The starting design was a nanobody of 118 residues, set against a GNAT family N-acetyltransferase from Bacillota. Both chains are numbered sequentially, without antibody numbering.

Target: MTELKLKDIIEEDSYNSYEFEIYADGEKVGAANVMAENEDDDHAYVERIDINSGQQNRGYGTDALRQLSDKWYGIEIAPDNPDAQRLYARLGEESSWEDACYIDQGYGVYRI

Starting nanobody: QVQLQESGGGLVQAGGSLRLSCAASGTTRRILIMGWYRQAPGKEREFVATITSIGSTLYADSVKGRFTISRDNAKNTVYLQMNSLKPEDTAVYYCAVYVFARRSKRYWGQGTQVTVSS

Predicted structure:
Amino acid sequence: MTELKLKDIIEEDSYNSYEFEIYADGEKVGAANVMAENEDDDHAYVERIDINSGQQNRGYGTDALRQLSDKWYGIEIAPDNPDAQRLYARLGEESSWEDACYIDQGYGVYRI
Amino acid sequence: QVQLQESGGGLVQAGGSLRLSCAASGTTRRILIMGWYRQAPGKEREFVATITSIGSTLYADSVKGRFTISRDNAKNTVYLQMNSLKPEDTAVYYCAVYVFARRSKRYWGQGTQVTVSS
Repeated sequence: MTELKLKDIIEEDSYNSYEFEIYADGEKVGAANVMAENEDDDHAYVERIDINSGQQNRGYGTDALRQLSDKWYGIEIAPDNPDAQRLYARLGEESSWEDACYIDQGYGVYRI
Repeated sequence: QVQLQESGGGLVQAGGSLRLSCAASGTTRRILIMGWYRQAPGKEREFVATITSIGSTLYADSVKGRFTISRDNAKNTVYLQMNSLKPEDTAVYYCAVYVFARRSKRYWGQGTQVTVSS
């Protein structure tokens, strides 16, 4: 169980970057950076999500991703390792979002 | 409309090296992922490598340790350094990019031939 705290919004030409801190039991356990055209959008890309070293494998990343998905009615994310790929594939299969991302032979962007 | 210009293919002896380049143009939107795919005659197109806008990389098992993907975000250009080439690496290599949009969209290059002779 995590709490996401929005700490900064960086405005760009065609999107905003939303910087979150991730907390568990009042302690910062990670951070995430999300791209969306605006905060009311139903489309977002998670450019980065990091859980602090030593606090991984406790479900914090999965819980944070679900909250981000709920906020933007689905999110897109690209895996950077096989464990992430397997997780994002599973989360995508469990979700009820209608639009599919481009997933090419297990690579590319997952919608979760 | 996104346009992809591939270069760097050719004929090389086994054990040799090639460097592929692909420059993307025609968009002001963020390019999320750039990558390389290949298709040998009579086979399906297969994944080779991808790199995200923040530098995270992913490789097919068949090329890991021999190929290195990199990108220059300022030039919207992706590179594939191919070392220790084998005859089974012979294929048309395609550049692909994913662009940030309401529904992320993938664009393909026209391909560049790589031929590895024994």

CDR1 and CDR3 covered the target's Tyr15, Met35 and Tyr45, with the binder's Leu32 and Phe100 supplying hydrophobic packing. Binder arginines paired with surrounding acidic residues. CDR2 lay against the target's Glu47, Arg48, Asp80 and Asn81, while the framework reached its Gln105 and Tyr107. All structures and outcomes here were computed, and none was confirmed by experiment.

## Step 1: R106S

In simulations, the R106S variant was predicted to bind about as favorably as the current lead, the starting design. Arg106 in CDR3 had packed and formed a salt bridge with the target's Asp104, whereas serine only grazed its Ile103. A new hydrogen bond from binder Ser104 to target His43 may have compensated. The replacement was not kept.

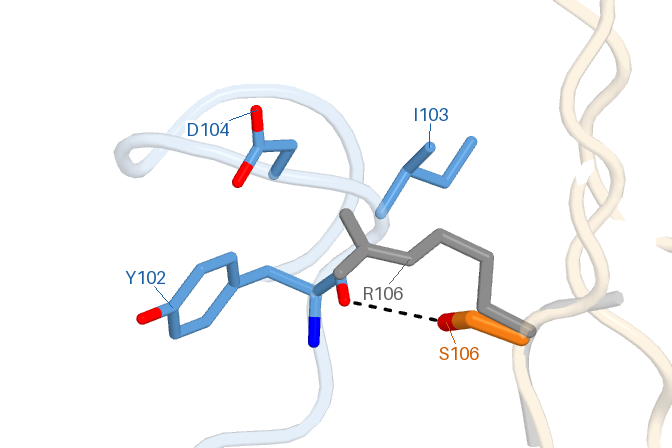
R106S, with the old side chain gray, the new one orange and target residues Tyr102, Ile103 and Asp104 blue. These views use one predicted model apiece and draw its polar contacts as dashes; the discussion ignores those that don't recur across predictions.

## Step 2: L32G

With L32G, predicted recognition of the target was far poorer. Leu32 in CDR1 had rested on the target's Met35 and Tyr45, and the variant could not be placed reliably. Removing the side chain probably emptied a hydrophobic contact and loosened the loop.

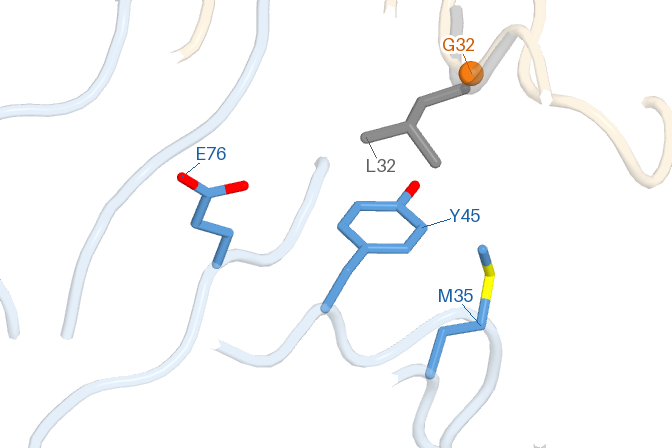
L32G laid onto the earlier pose, near target Met35, Tyr45 and Glu76.

## Step 3: T52G

Predicted binding worsened with T52G. Thr52 in CDR2 had only brushed the target's Ala78, yet the variant's position became uncertain. So light a contact hardly explained the loss; threonine may instead have supported the loop's shape.

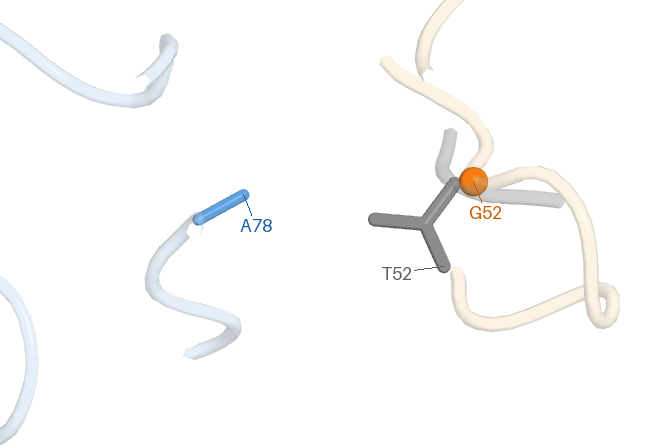
T52G near target Ala78.

## Step 4: R102K

Judged against the current lead, the R102K variant's modelled hold was neither firmer nor looser. Arg102 in CDR3 had made a salt bridge to the target's Asp42 and a backbone hydrogen bond to its His43. Lysine paired with Asp41 and packed on His43, apparently an even trade along this acidic loop. Arginine stayed.

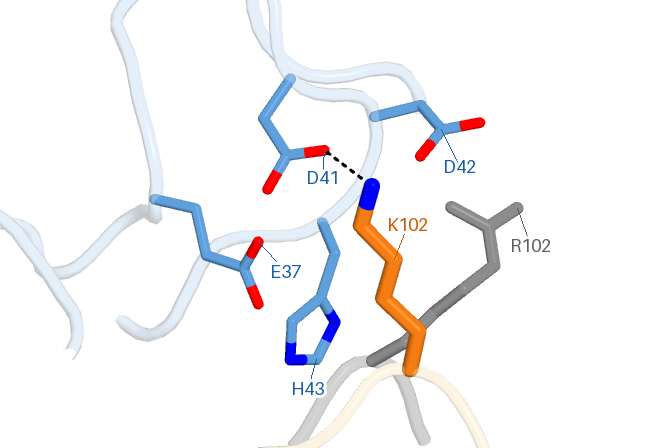
R102K near target Glu37, Asp41, Asp42 and His43.

## Step 5: T52V

In simulations, the T52V variant was predicted to bind less favorably than the current lead. The faint contact with target Ala78 again gave way to an unreliable pose. Valine matches threonine's size and branching but, like glycine, lacks its hydroxyl, suggesting that this group mattered, perhaps within CDR2 itself.

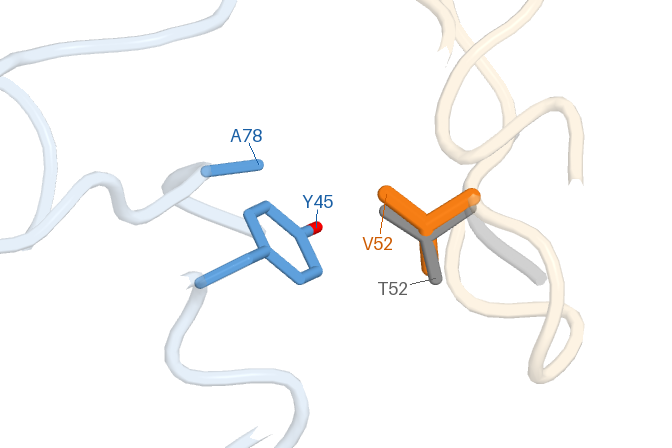
T52V near target Tyr45 and Ala78.

## Step 6: Y59F

With Y59F, predicted recognition was intact. Tyr59 in CDR2 had no stable target contact, and phenylalanine merely skimmed the target's Tyr107, so the hydroxyl seemed dispensable. Binder Arg106 also stopped packing on target Asp104. The current lead stood.

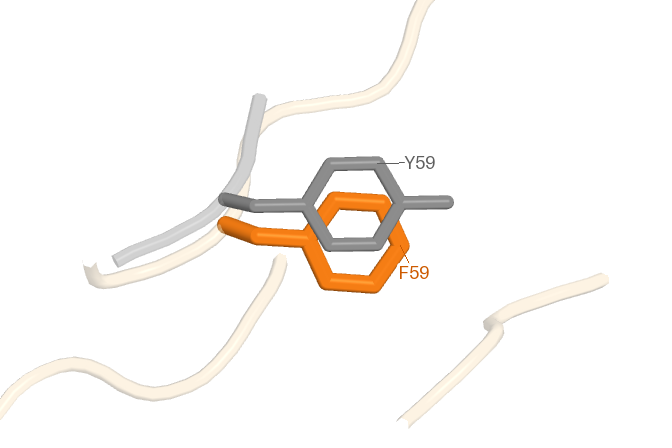
Y59F, with no target residue close enough to draw.

## Step 7: I54M

Computed binding worsened with I54M. Ile54 in CDR2 had packed against the target's Glu47 and Arg48, and with methionine no dependable pose emerged. Charged side chains offer nonpolar stems for packing, and compact, branched isoleucine probably fitted them better than a longer, flexible chain.

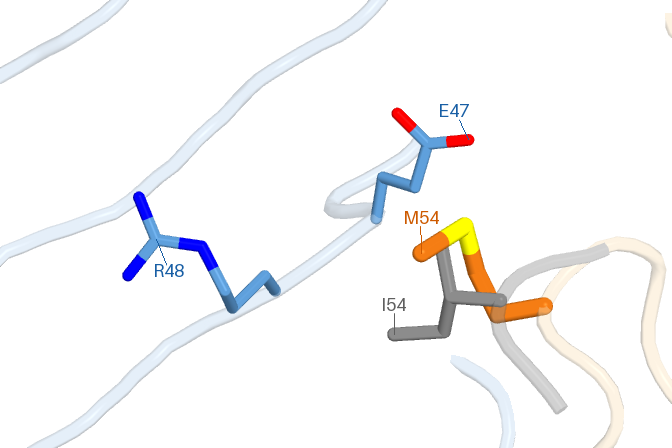
I54M near target Glu47 and Arg48.

## Step 8: I54D

Against the current lead, the I54D variant's predicted hold was far looser. Its pose was also uncertain. Aspartate probably gave up isoleucine's packing while placing a negative charge beside the target's Glu47, a cost that neighboring Arg48 apparently could not offset.

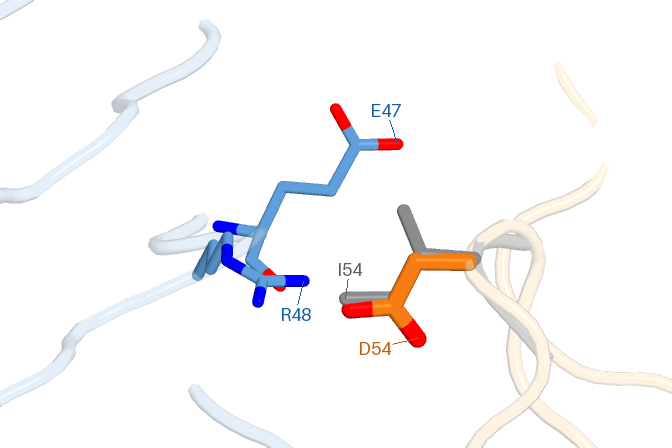
I54D laid onto the earlier pose, near target Glu47 and Arg48.

## Step 9: R103M

The R103M variant was predicted to bind about as favorably as the current lead. Arg103 in CDR3 had scarcely reached the target's Glu76, and methionine made no lasting contact. Binder Lys105 gained a salt bridge to Glu76, so another positive charge could apparently serve there. The replacement was set aside.

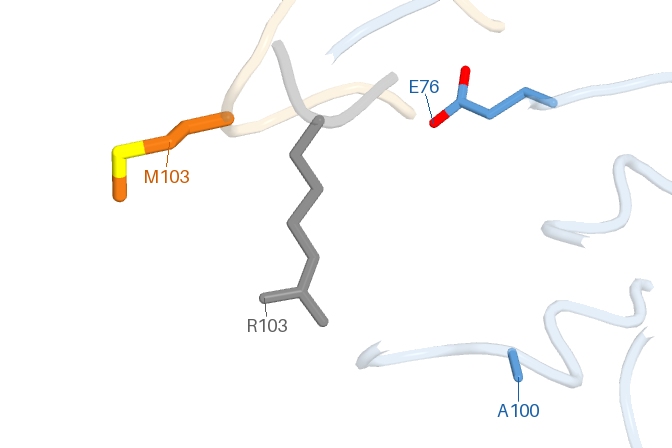
R103M near target Glu76 and Ala100.

## Step 10: T28V

Modelled recognition remained intact with T28V. Thr28 in CDR1 had grazed the target's Ser14, while valine had no steady partner, consistent with a peripheral position. Elsewhere, binder Lys105 paired with target Glu76, and binder Arg106 lost its packing on Asp104. Threonine stayed.

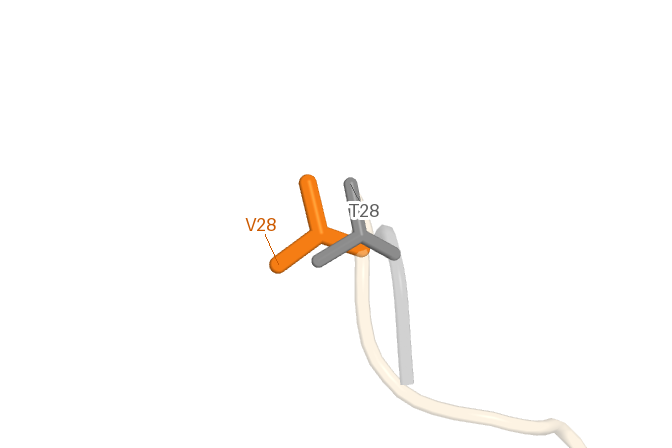
T28V, with no target residue within drawing range.

## Step 11: R102H

Predicted binding held with R102H. Histidine hydrogen-bonded to the target's Asp42, replacing arginine's salt bridge, and the backbone bond to target His43 disappeared. Together with the lysine result, this suggested that a polar partner for the acidic loop sufficed without a full charge. The current lead was unchanged.

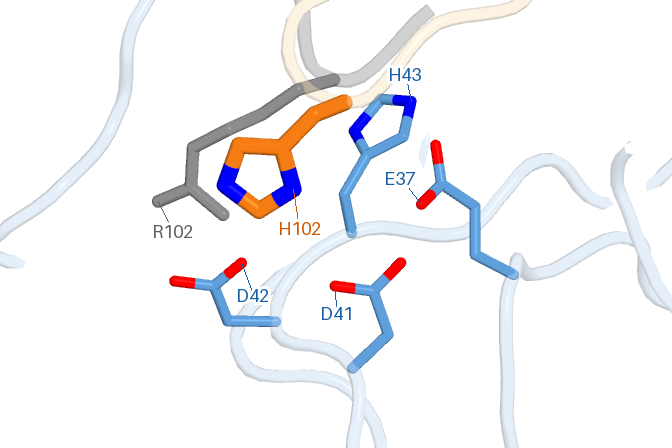
R102H near target Glu37, Asp41, Asp42 and His43.

## Step 12: T28Q

The T28Q variant's computed hold was about as firm as the current lead's. Glutamine, like valine, lost the faint contact with target Ser14 and found no substitute. With polar and nonpolar replacements both tolerated, this position seemed to contribute little. Threonine again stayed.

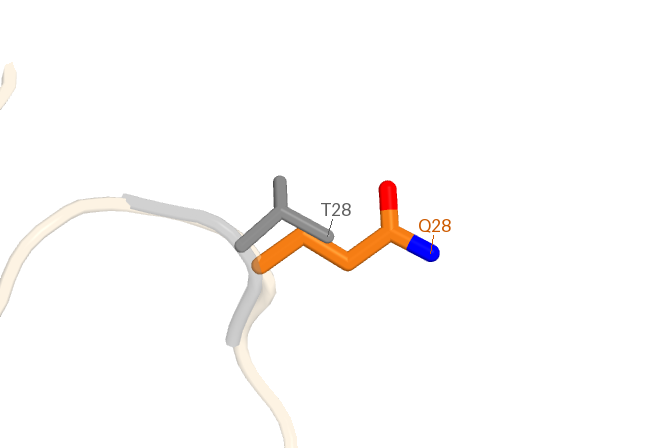
T28Q, with no target residue near enough to show.

## Step 13: R30K

In simulations, the R30K variant was predicted to bind more favorably, and it became the current lead. Lysine preserved this CDR1 position's packing on the target's Tyr15 and Met35 and its salt bridge to Glu47. Arginine's hydrogen bond to Tyr15 was lost, as was binder Arg106's packing on Asp104. The contacts thus did not explain the gain, though lysine's smaller tip may have fitted more easily.

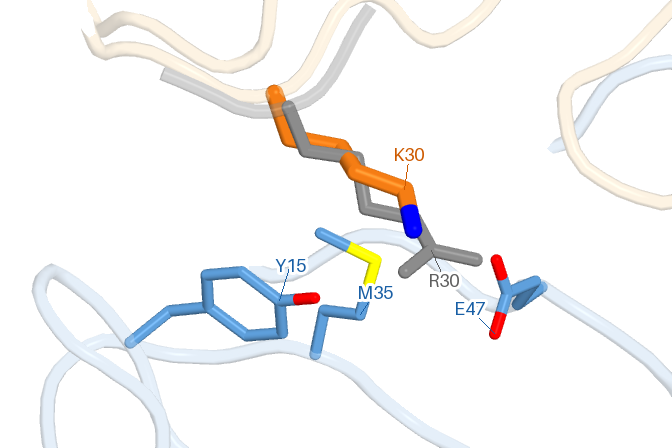
R30K near target Tyr15, Met35 and Glu47.

## Step 14: S56G

With S56G, predicted recognition was better, and the replacement joined R30K in the current lead. By this stage Ser56 in CDR2 only brushed the target's Asp80, as did glycine. However, binder Leu58 gained packing on target Pro82, and binder Tyr98 on target Glu76. Glycine's backbone freedom may have let the binder settle closer.

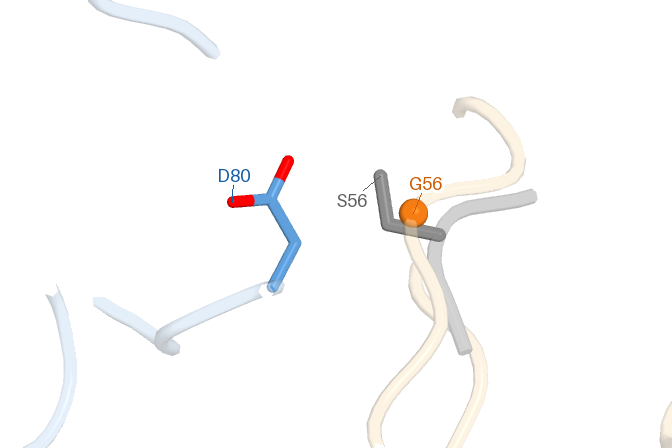
S56G near target Asp80.

## Step 15: L58F

Predicted binding worsened with L58F, so leucine stayed. Leu58 in CDR2 had packed on the target's Asn81 and Pro82. Phenylalanine also reached Asp80 and Gln85, but binder Arg102 lost its packing on target His43. The bulkier ring may have shifted the binder; broader local contact did not mean a better overall fit.

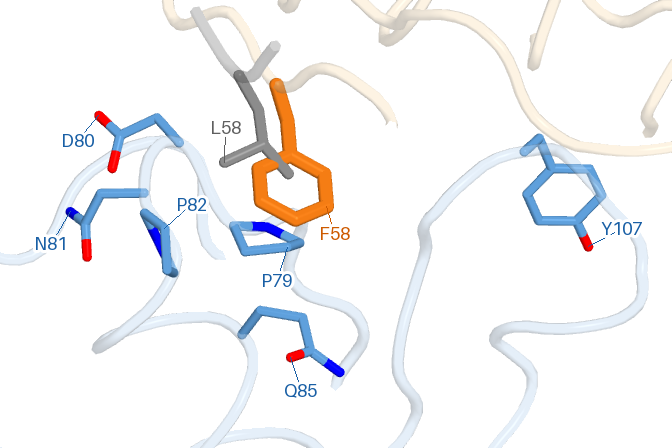
L58F near target Pro79, Asp80, Asn81, Pro82, Gln85 and Tyr107.

## Step 16: I33V

Judged against the current lead, the I33V variant's modelled hold was firmer, and the replacement was carried forward. Ile33 in CDR1 had been packing on the target's Ala78, whereas valine packed on its Val109. Trimming one carbon while keeping a branched hydrophobic side chain may have allowed a snugger seat.

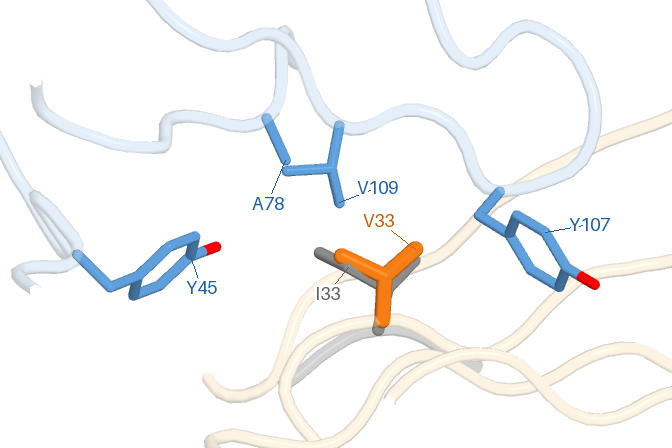
I33V near target Tyr45, Ala78, Tyr107 and Val109.

## What the target wanted

The best design combined R30K, I33V and S56G. Its predicted binding was far better than the start's, with a confidently modelled interface.

Final nanobody: QVQLQESGGGLVQAGGSLRLSCAASGTTRKILVMGWYRQAPGKEREFVATITSIGGTLYADSVKGRFTISRDNAKNTVYLQMNSLKPEDTAVYYCAVYVFARRSKRYWGQGTQVTVSS

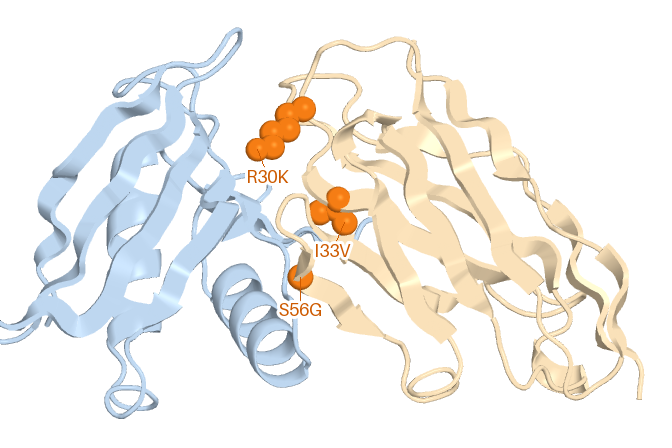
The final complex, with the target pale blue, the binder pale orange and the side chains changed from the start as orange spheres.

The predictions favored a closely fitted hydrophobic center: binder Leu32 on target Met35 and Tyr45, Val33 on Val109, Ile54 against Glu47 and Arg48, and Leu58 on Asn81 and Pro82. In CDR2 they also favored threonine at 52 and glycine at 56. The binder's aromatic Phe100 spread across the target's Tyr15, Met35 and Tyr45, while its Tyr37, Tyr98 and Trp108 gathered around target Tyr107, although these positions were never varied.

Positive and polar side chains suited the target's acidic residues. Binder Lys30 paired with Glu47 and, in the final model, also hydrogen-bonded to Tyr15. The binder's Arg29, Arg102, Lys105 and Arg106 met target Glu37, Asp41 and Asp42, Glu76, and Asp104, respectively. Binder positions 28, 59, 102, 103 and 106 tolerated the replacements tried.

The predictions argued against stripping the side chain from binder position 32, removing the hydroxyl at 52, putting a flexible or acidic residue at 54, or enlarging 58 to phenylalanine. Overall, they favored slightly smaller side chains at selected positions, with the hydrophobic packing and charge pairing preserved.